Student: The target is a Gcp-like domain-containing protein from the Parcubacteria group: MTLIIDLSKPEPKLVLKDGRKETASHSWAGLYQLSETLILEIDKFLKKNKLGLDDIGKIKVIASKESMVSTRIAKTVALGLKAKI

The starting nanobody is: QVQLQESGGGLVQAGGSLRLSCTVSGRTYLLYSHGWFRQAAGKGREFVAAMASSDGSTYHTDSVKGRFTISKDSAKNTMYLQMNSLKPEDTAVYYCAHRSTAEPPLRVSDYDNWGQGTQVTVSS

Backbone model:
């Protein structure tokens, strides 16, 4: 499955895709608090969908137009998760 | 399911040391906790020590503070319980436990997965 971290909207959004099919999504008010929220929200999102990190084959980040810092945090988190996949 | 296998138990004299190992396999969670519990003959399981995966914070029950140390080797997916200055009252079956939460719970009922246990016997 693919995990998408979408920062292109005012609220950060997590999306799960199975191929091209979106199977779940989740948004929260935390664009400027990603260093504190992103790991927790990803963990909760995967568990709510009965997935482990071992079910994720690909991780994508869609950059924020508003915050380069938030985009860098998300890319750093995504790199860390990819190393564990 | 997360699968757990304990090893390293045995018979040891009072004042001695043992290191227990818990190898973790199966599902991989982003945030999780490990715990060590023990059960003496005729008694319930009791909390010994725990570690959170998020920041490596550790917790120990008062009777083992300064003597037991929980640690991990992430490369080997292995948790350890180093037991020093062992006493006869430490005699028990020691269990490794896993929970998919960020903060480690201290209660037996809060853990999802358990190993089969390893016997530690401390003689006088």
């Amino acid at each position: 499955m693919t995990l998408i971290i979408d920062l292109s909207k005012p609220e950060p959004k997590l999306v799960l895709k199975d191929g091209r099919k979106e199977t779940a999504s989740h948004s929260w008010a935390g664009l400027y608090q990603l260093s504190e929220t992103l790991i927790l929200e990803i963990d909760k999102f995967l568990k709510k969908n009965k997935l482990g990190l071992d079910d994720i084959g690909k991780i994508k980040v869609i950059a924020s137009k508003e915050s380069m810092v938030s985009t860098r945090i998300a890319k750093t988190v995504a790199l860390g998760l990819k190393a564990k996949i | 399911q997360v699968q757990l296998q304990e090893s390293g138990g045995g018979l040891v004299q009072a004042g001695g040391s043992l290191r227990l190992s818990c190898t973790v396999s199966g599902r991989t969670y982003l945030l999780y906790s490990h715990g060590w519990f023990r059960q003496a003959a005729g008694k319930g399981r009791e909390f010994v020590a725990a570690m959170a995966s998020s920041d490596g914070s550790t917790y120990h029950t008062d009777s083992v503070k300064g003597r037991f140390t929980i640690s991990k080797d992430s490369a080997k997916n292995t948790m350890y319980l180093q037991m020093n200055s062992l006493k006869p009252e430490d005699t028990a079956v020691y269990y490794c436990a896993h929970r998919s939460t960020a903060e480690p719970p201290l209660r037996v009922s809060d853990y999802d997965n358990w190993g089969q246990g390893t016997q530690v016997t401390v003689s006088s």

Where do they meet?

Tutor: On target helices and a loop, mainly between Ile39 and Asp55, plus Leu81. Numbering is sequential along each chain, without an antibody scheme. All structures and outcomes here are computed, not measured.

In the binder's CDR1 loop, Arg27 forms a salt bridge with target Asp55, and Thr28's backbone hydrogen-bonds to Leu53 and Asp54. Binder Tyr29 rests on Lys47, Leu30 on Ile39, Ile42, Asp43 and Leu81, and Leu31 on Ile39 and Asp43. The backbone of Ser100, in CDR3, bonds to target Lys47.

Student: What does Tyr29→Thr + Leu30→Thr + Ser100→Ala do to the binder?

Tutor: Predicted binding is much weaker, with no reliable pose. The small threonines probably cover target Lys47 and the hydrophobic patch around Ile42 poorly.

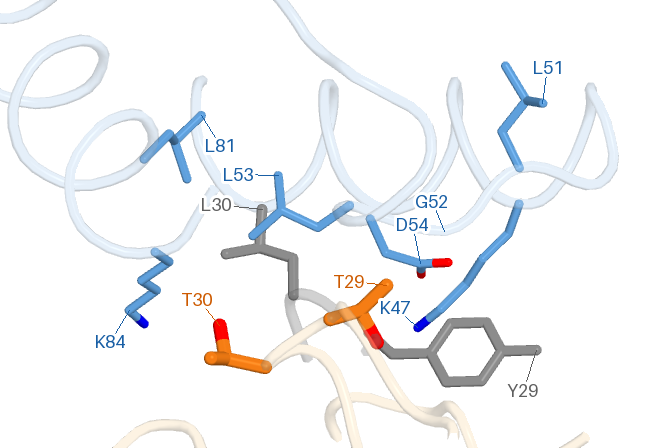
Tyr29→Thr and Leu30→Thr overlaid on the earlier pose near target Lys47 and Leu81, with old side chains gray, new ones orange and target residues blue. These views use one predicted model apiece and draw its polar contacts as dashes; the discussion ignores those that don't recur across predictions.

Student: And Arg27→Asp + Leu30→Arg + Leu31→Phe?

Tutor: It is a far poorer predicted binder, with no dependable placement. Aspartate may repel target Asp55, while arginine brings charge to the hydrophobic patch.

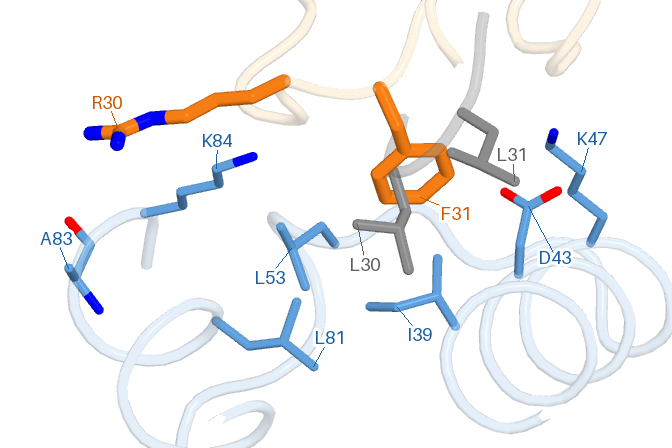
Leu30→Arg and Leu31→Phe overlaid on the earlier pose near target Ile39 and Leu81.

Student: Thr28→Ile + Leu31→Gln + Ser100→Asp?

Tutor: By the model, this variant is less likely to bind, and its pose is uncertain. Polar glutamine may be a poor substitute for leucine against target Ile39.

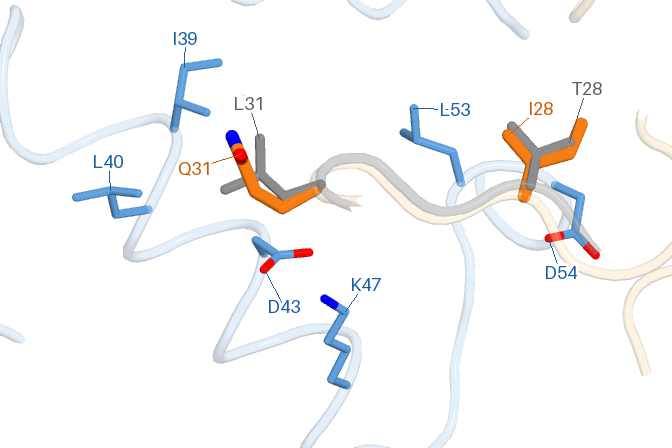
Thr28→Ile and Leu31→Gln near target Ile39 and Asp54.

Student: How about Thr28→Met + Leu30→Tyr + Leu31→Ile?

Tutor: That is computed to be very unfavorable, and no clear pose emerges. These residues can all pack against hydrophobic surfaces, so shape may matter too.

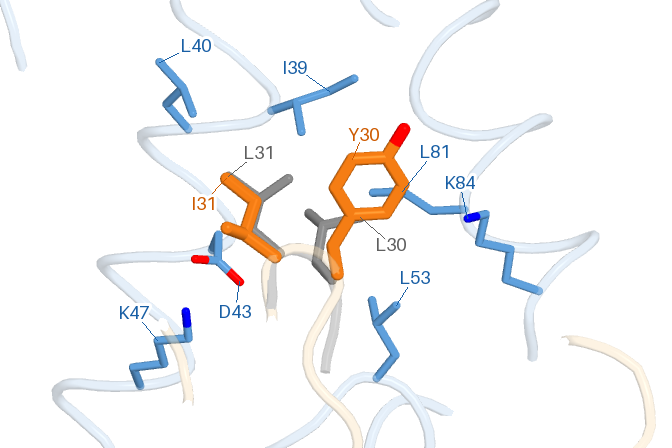
Leu30→Tyr and Leu31→Ile near target Ile39 and Leu81.

Student: Arg27→Glu + Leu30→Ser + Leu31→Phe?

Tutor: Predicted binding is far weaker, without a trustworthy pose. Glutamate cannot replace the salt bridge to target Asp55, and serine offers the hydrophobic patch little.

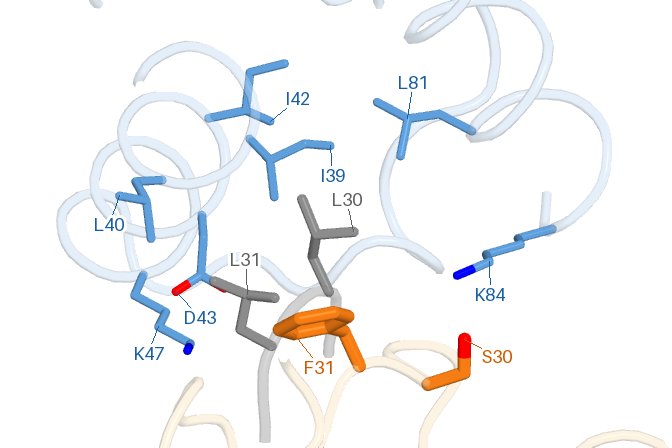
Leu30→Ser and Leu31→Phe overlaid on the earlier pose near target Ile39 and Ile42.

Student: What about Arg27→Ile + Leu31→Phe + Ser100→Arg?

Tutor: The model makes it much less likely to bind and cannot place it confidently. Position 27 loses its charge, and the new arginine may repel target Lys47.

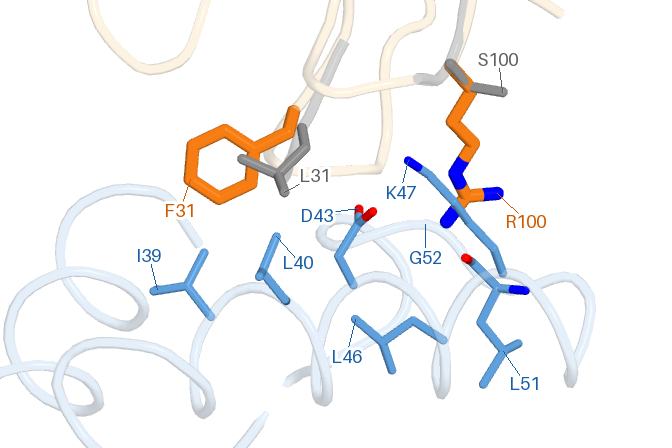
Leu31→Phe and Ser100→Arg overlaid on the earlier pose near target Asp43 and Lys47.

Student: Leu30→Thr + Ser100→Glu + Thr101→Gln?

Tutor: This is a much poorer predicted binder, with an unresolved pose. Glutamate could in principle pair with target Lys47, but any benefit may be outweighed by losing Leu30's packing.

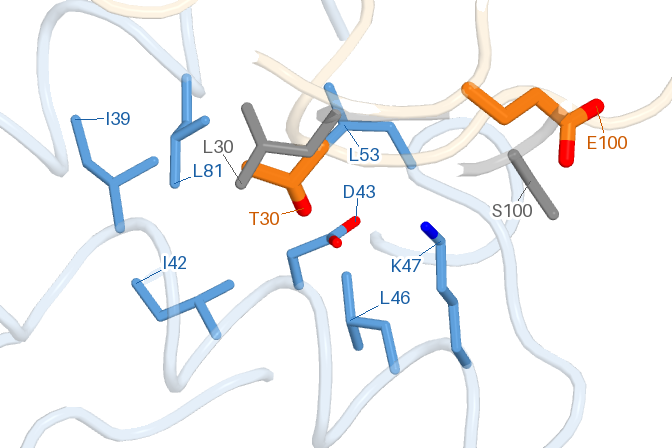
Leu30→Thr and Ser100→Glu near target Ile42 and Lys47.

Student: Thr28→Ile + Leu30→Ile + Ala102→Pro?

Tutor: Predicted binding is stronger, making this the best design so far. Binder Ile28 keeps the backbone bonds and adds packing against Asp54. Ile30 trades target Ile39 for Leu53, retaining Ile42, Asp43 and Leu81, while Pro102 makes no steady contact. A closer CDR1 fit is plausible, though no mutation is isolated.

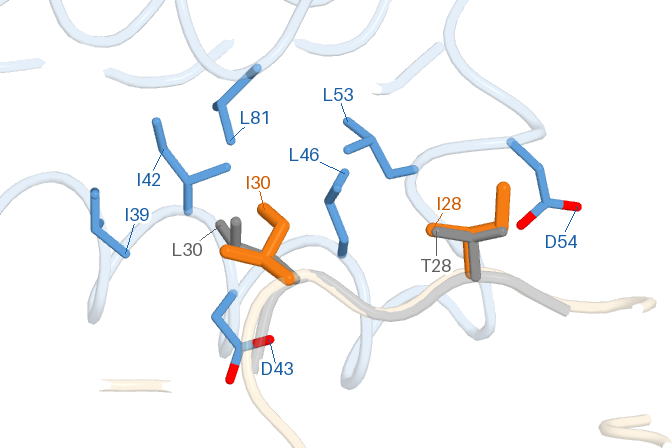
Thr28→Ile and Leu30→Ile near target Ile42, Leu53 and Asp54.

Student: Ser33→Thr + His34→Asn + Ser100→Ala?

Tutor: The combination is computed to be favorable and becomes the best design so far. Binder Ala100 keeps the bond to Lys47, which uses only its backbone. Positions 33 and 34 have no steady contact, yet Ile28 now packs against target Leu53, and Leu31 against Leu40. The mutations may adjust how the loop sits.

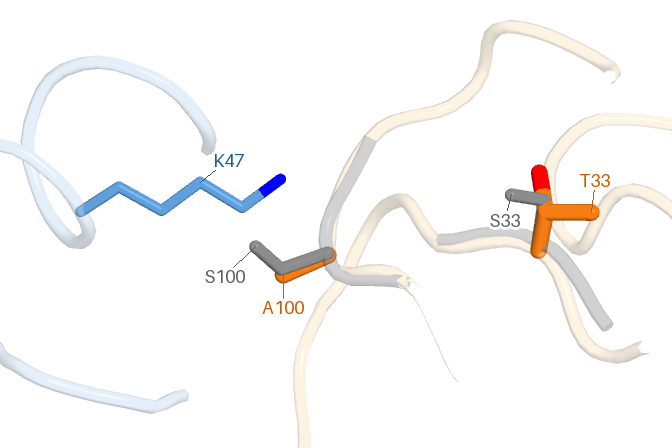
Ser33→Thr and Ser100→Ala, with target Lys47.

Student: Ile30→Leu + Thr101→Gly + Pro104→Leu?

Tutor: By the model, it is far less likely to bind, and no firm pose remains. Leucine may fit the patch less well, or adding glycine and removing proline may loosen CDR3.

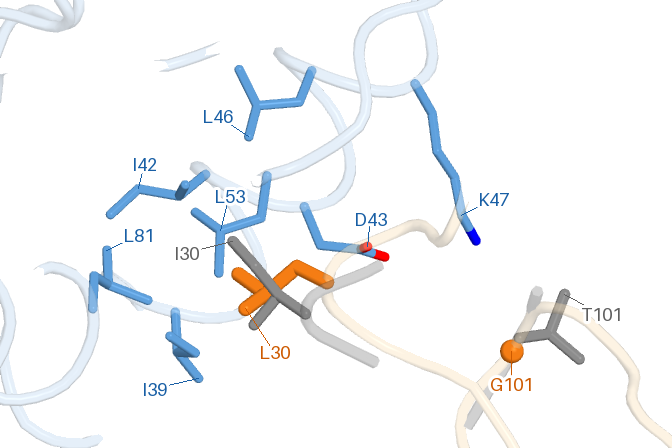
Ile30→Leu and Thr101→Gly near target Ile42 and Lys47.

Student: What happens with Ile28→Asn + Tyr29→Asp + Leu31→Asp?

Tutor: Predicted binding becomes much weaker, with no reliable placement. Packing side chains turn polar or charged, and Asp31 would lie beside the target's own Asp43, probably repelling it.

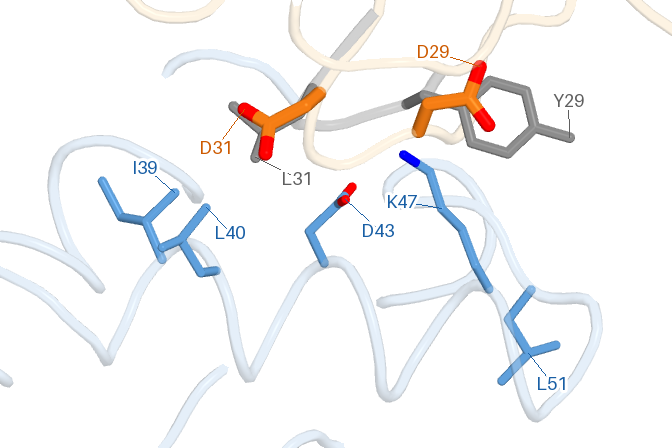
Tyr29→Asp and Leu31→Asp overlaid on the earlier pose near target Asp43 and Lys47.

Student: Arg27→Lys + Tyr29→Thr + Leu31→Asn?

Tutor: It is computed to be highly unfavorable, and the pose is unclear. Lysine preserves the charge, but the other mutations remove surface that packed against target Lys47, Ile39 and Leu40, which may explain the loss.

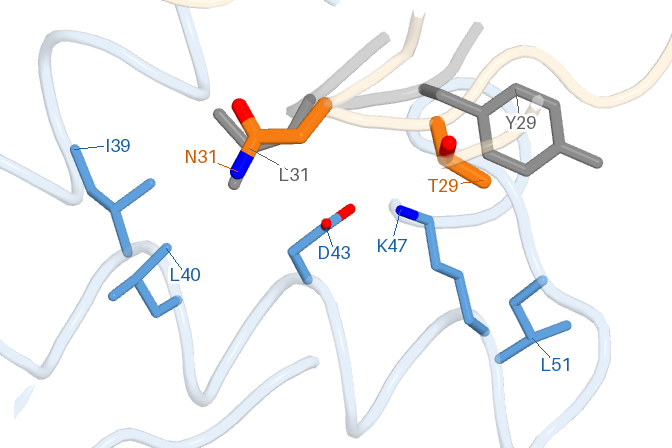
Tyr29→Thr and Leu31→Asn near target Ile39, Leu40 and Lys47.

Student: Arg27→Tyr + Ile28→Met + Ala100→Leu?

Tutor: That gives a far poorer predicted binder, lacking a dependable pose. Binder Leu31 and Ile30 are intact, so losing the salt bridge to Asp55 is a candidate cause, as is the changed fit at 28 or 100.

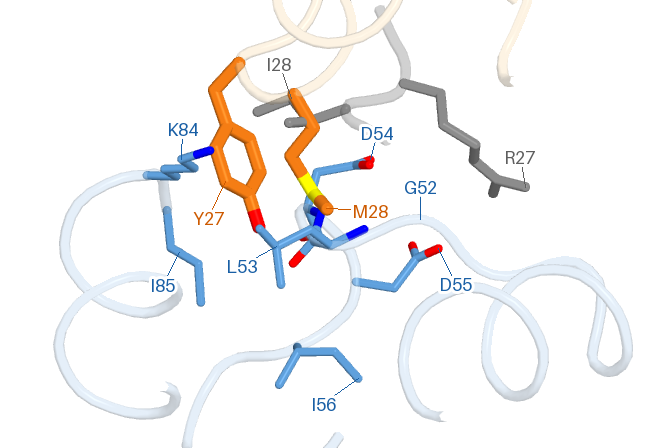
Arg27→Tyr and Ile28→Met overlaid on the earlier pose near target Asp54 and Asp55.

Student: Arg99→Ser + Thr101→Arg + Pro105→Val?

Tutor: The model rates it more likely to bind, so it is now the best design so far. The contacts don't explain why. None of the new residues touches the target steadily, Thr101's faint contact with Lys47 disappears, and binder Leu31 loses Leu40.

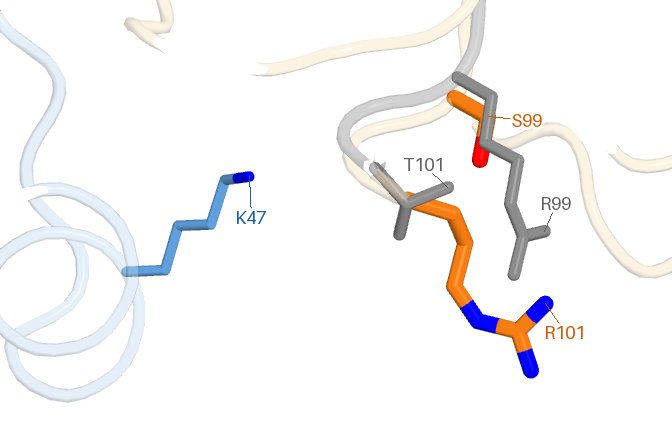
Arg99→Ser and Thr101→Arg, with target Lys47.

Student: Tyr29→Ser + Ile30→Leu + Ala100→Asp?

Tutor: Predicted binding is much weaker. Binder Ser29 still touches Lys47, and Asp100 adds packing there. However, positions 28 and 30 both lose target Leu53, while Asp54 loses its bond to Ile28's backbone and a salt bridge with Arg27. CDR1 seems to sit less snugly.

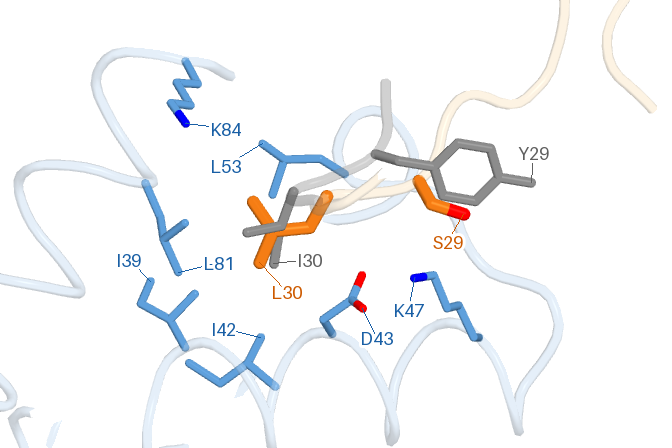
Tyr29→Ser and Ile30→Leu near target Lys47 and Leu53.

Student: And Ile28→Thr + Ile30→Leu + Leu31→Phe?

Tutor: This variant is a much poorer predicted binder. Binder Leu30 gains Ile39 and Phe31 gains Leu40, but position 31 loses its backbone bond to Asp43. Thr28 gives up packing on target Leu53 and Asp54, and Arg27's salt bridge to Asp54 disappears. The added hydrophobic contact apparently cannot compensate.

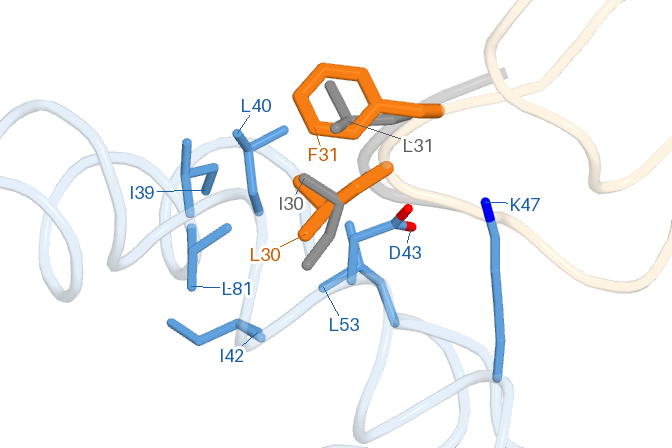
Ile30→Leu and Leu31→Phe near target Ile39, Leu40 and Asp43.

Student: Which design is best overall?

Tutor: The one combining Thr28→Ile + Leu30→Ile + Ala102→Pro, Ser33→Thr + His34→Asn + Ser100→Ala, and Arg99→Ser + Thr101→Arg + Pro105→Val. Its predicted binding is far stronger than the starting design's, though the modelled interface is only moderately confident.

Its sequence is: QVQLQESGGGLVQAGGSLRLSCTVSGRIYILYTNGWFRQAAGKGREFVAAMASSDGSTYHTDSVKGRFTISKDSAKNTMYLQMNSLKPEDTAVYYCAHSARPEPVLRVSDYDNWGQGTQVTVSS

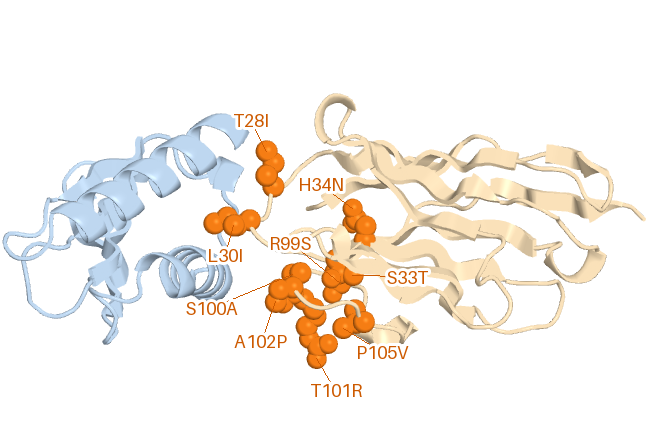
The final complex, with the target pale blue, the binder pale orange and side chains that differ from the start as orange spheres.

Student: So what does this target want from a binder?

Tutor: The predictions favor an interface carried by CDR1. They favor arginine at 27 facing target Asp54 and Asp55, isoleucine at 28 against Leu53 and Asp54, and tyrosine at 29 over Lys47. Position 30 suits isoleucine against target Ile42, Leu53 and Leu81, and 31 suits leucine against Ile39, with its backbone bonding to Asp43 and Lys47. A small residue at 100 supplies another backbone bond to Lys47.

They disfavor losing the positive charge at 27, shrinking 29, putting polar or aromatic residues at 30 or 31, and placing bulky or charged ones at 100. Changes just outside the contacts can help, but every variant carries several mutations, so each single-position preference remains an inference.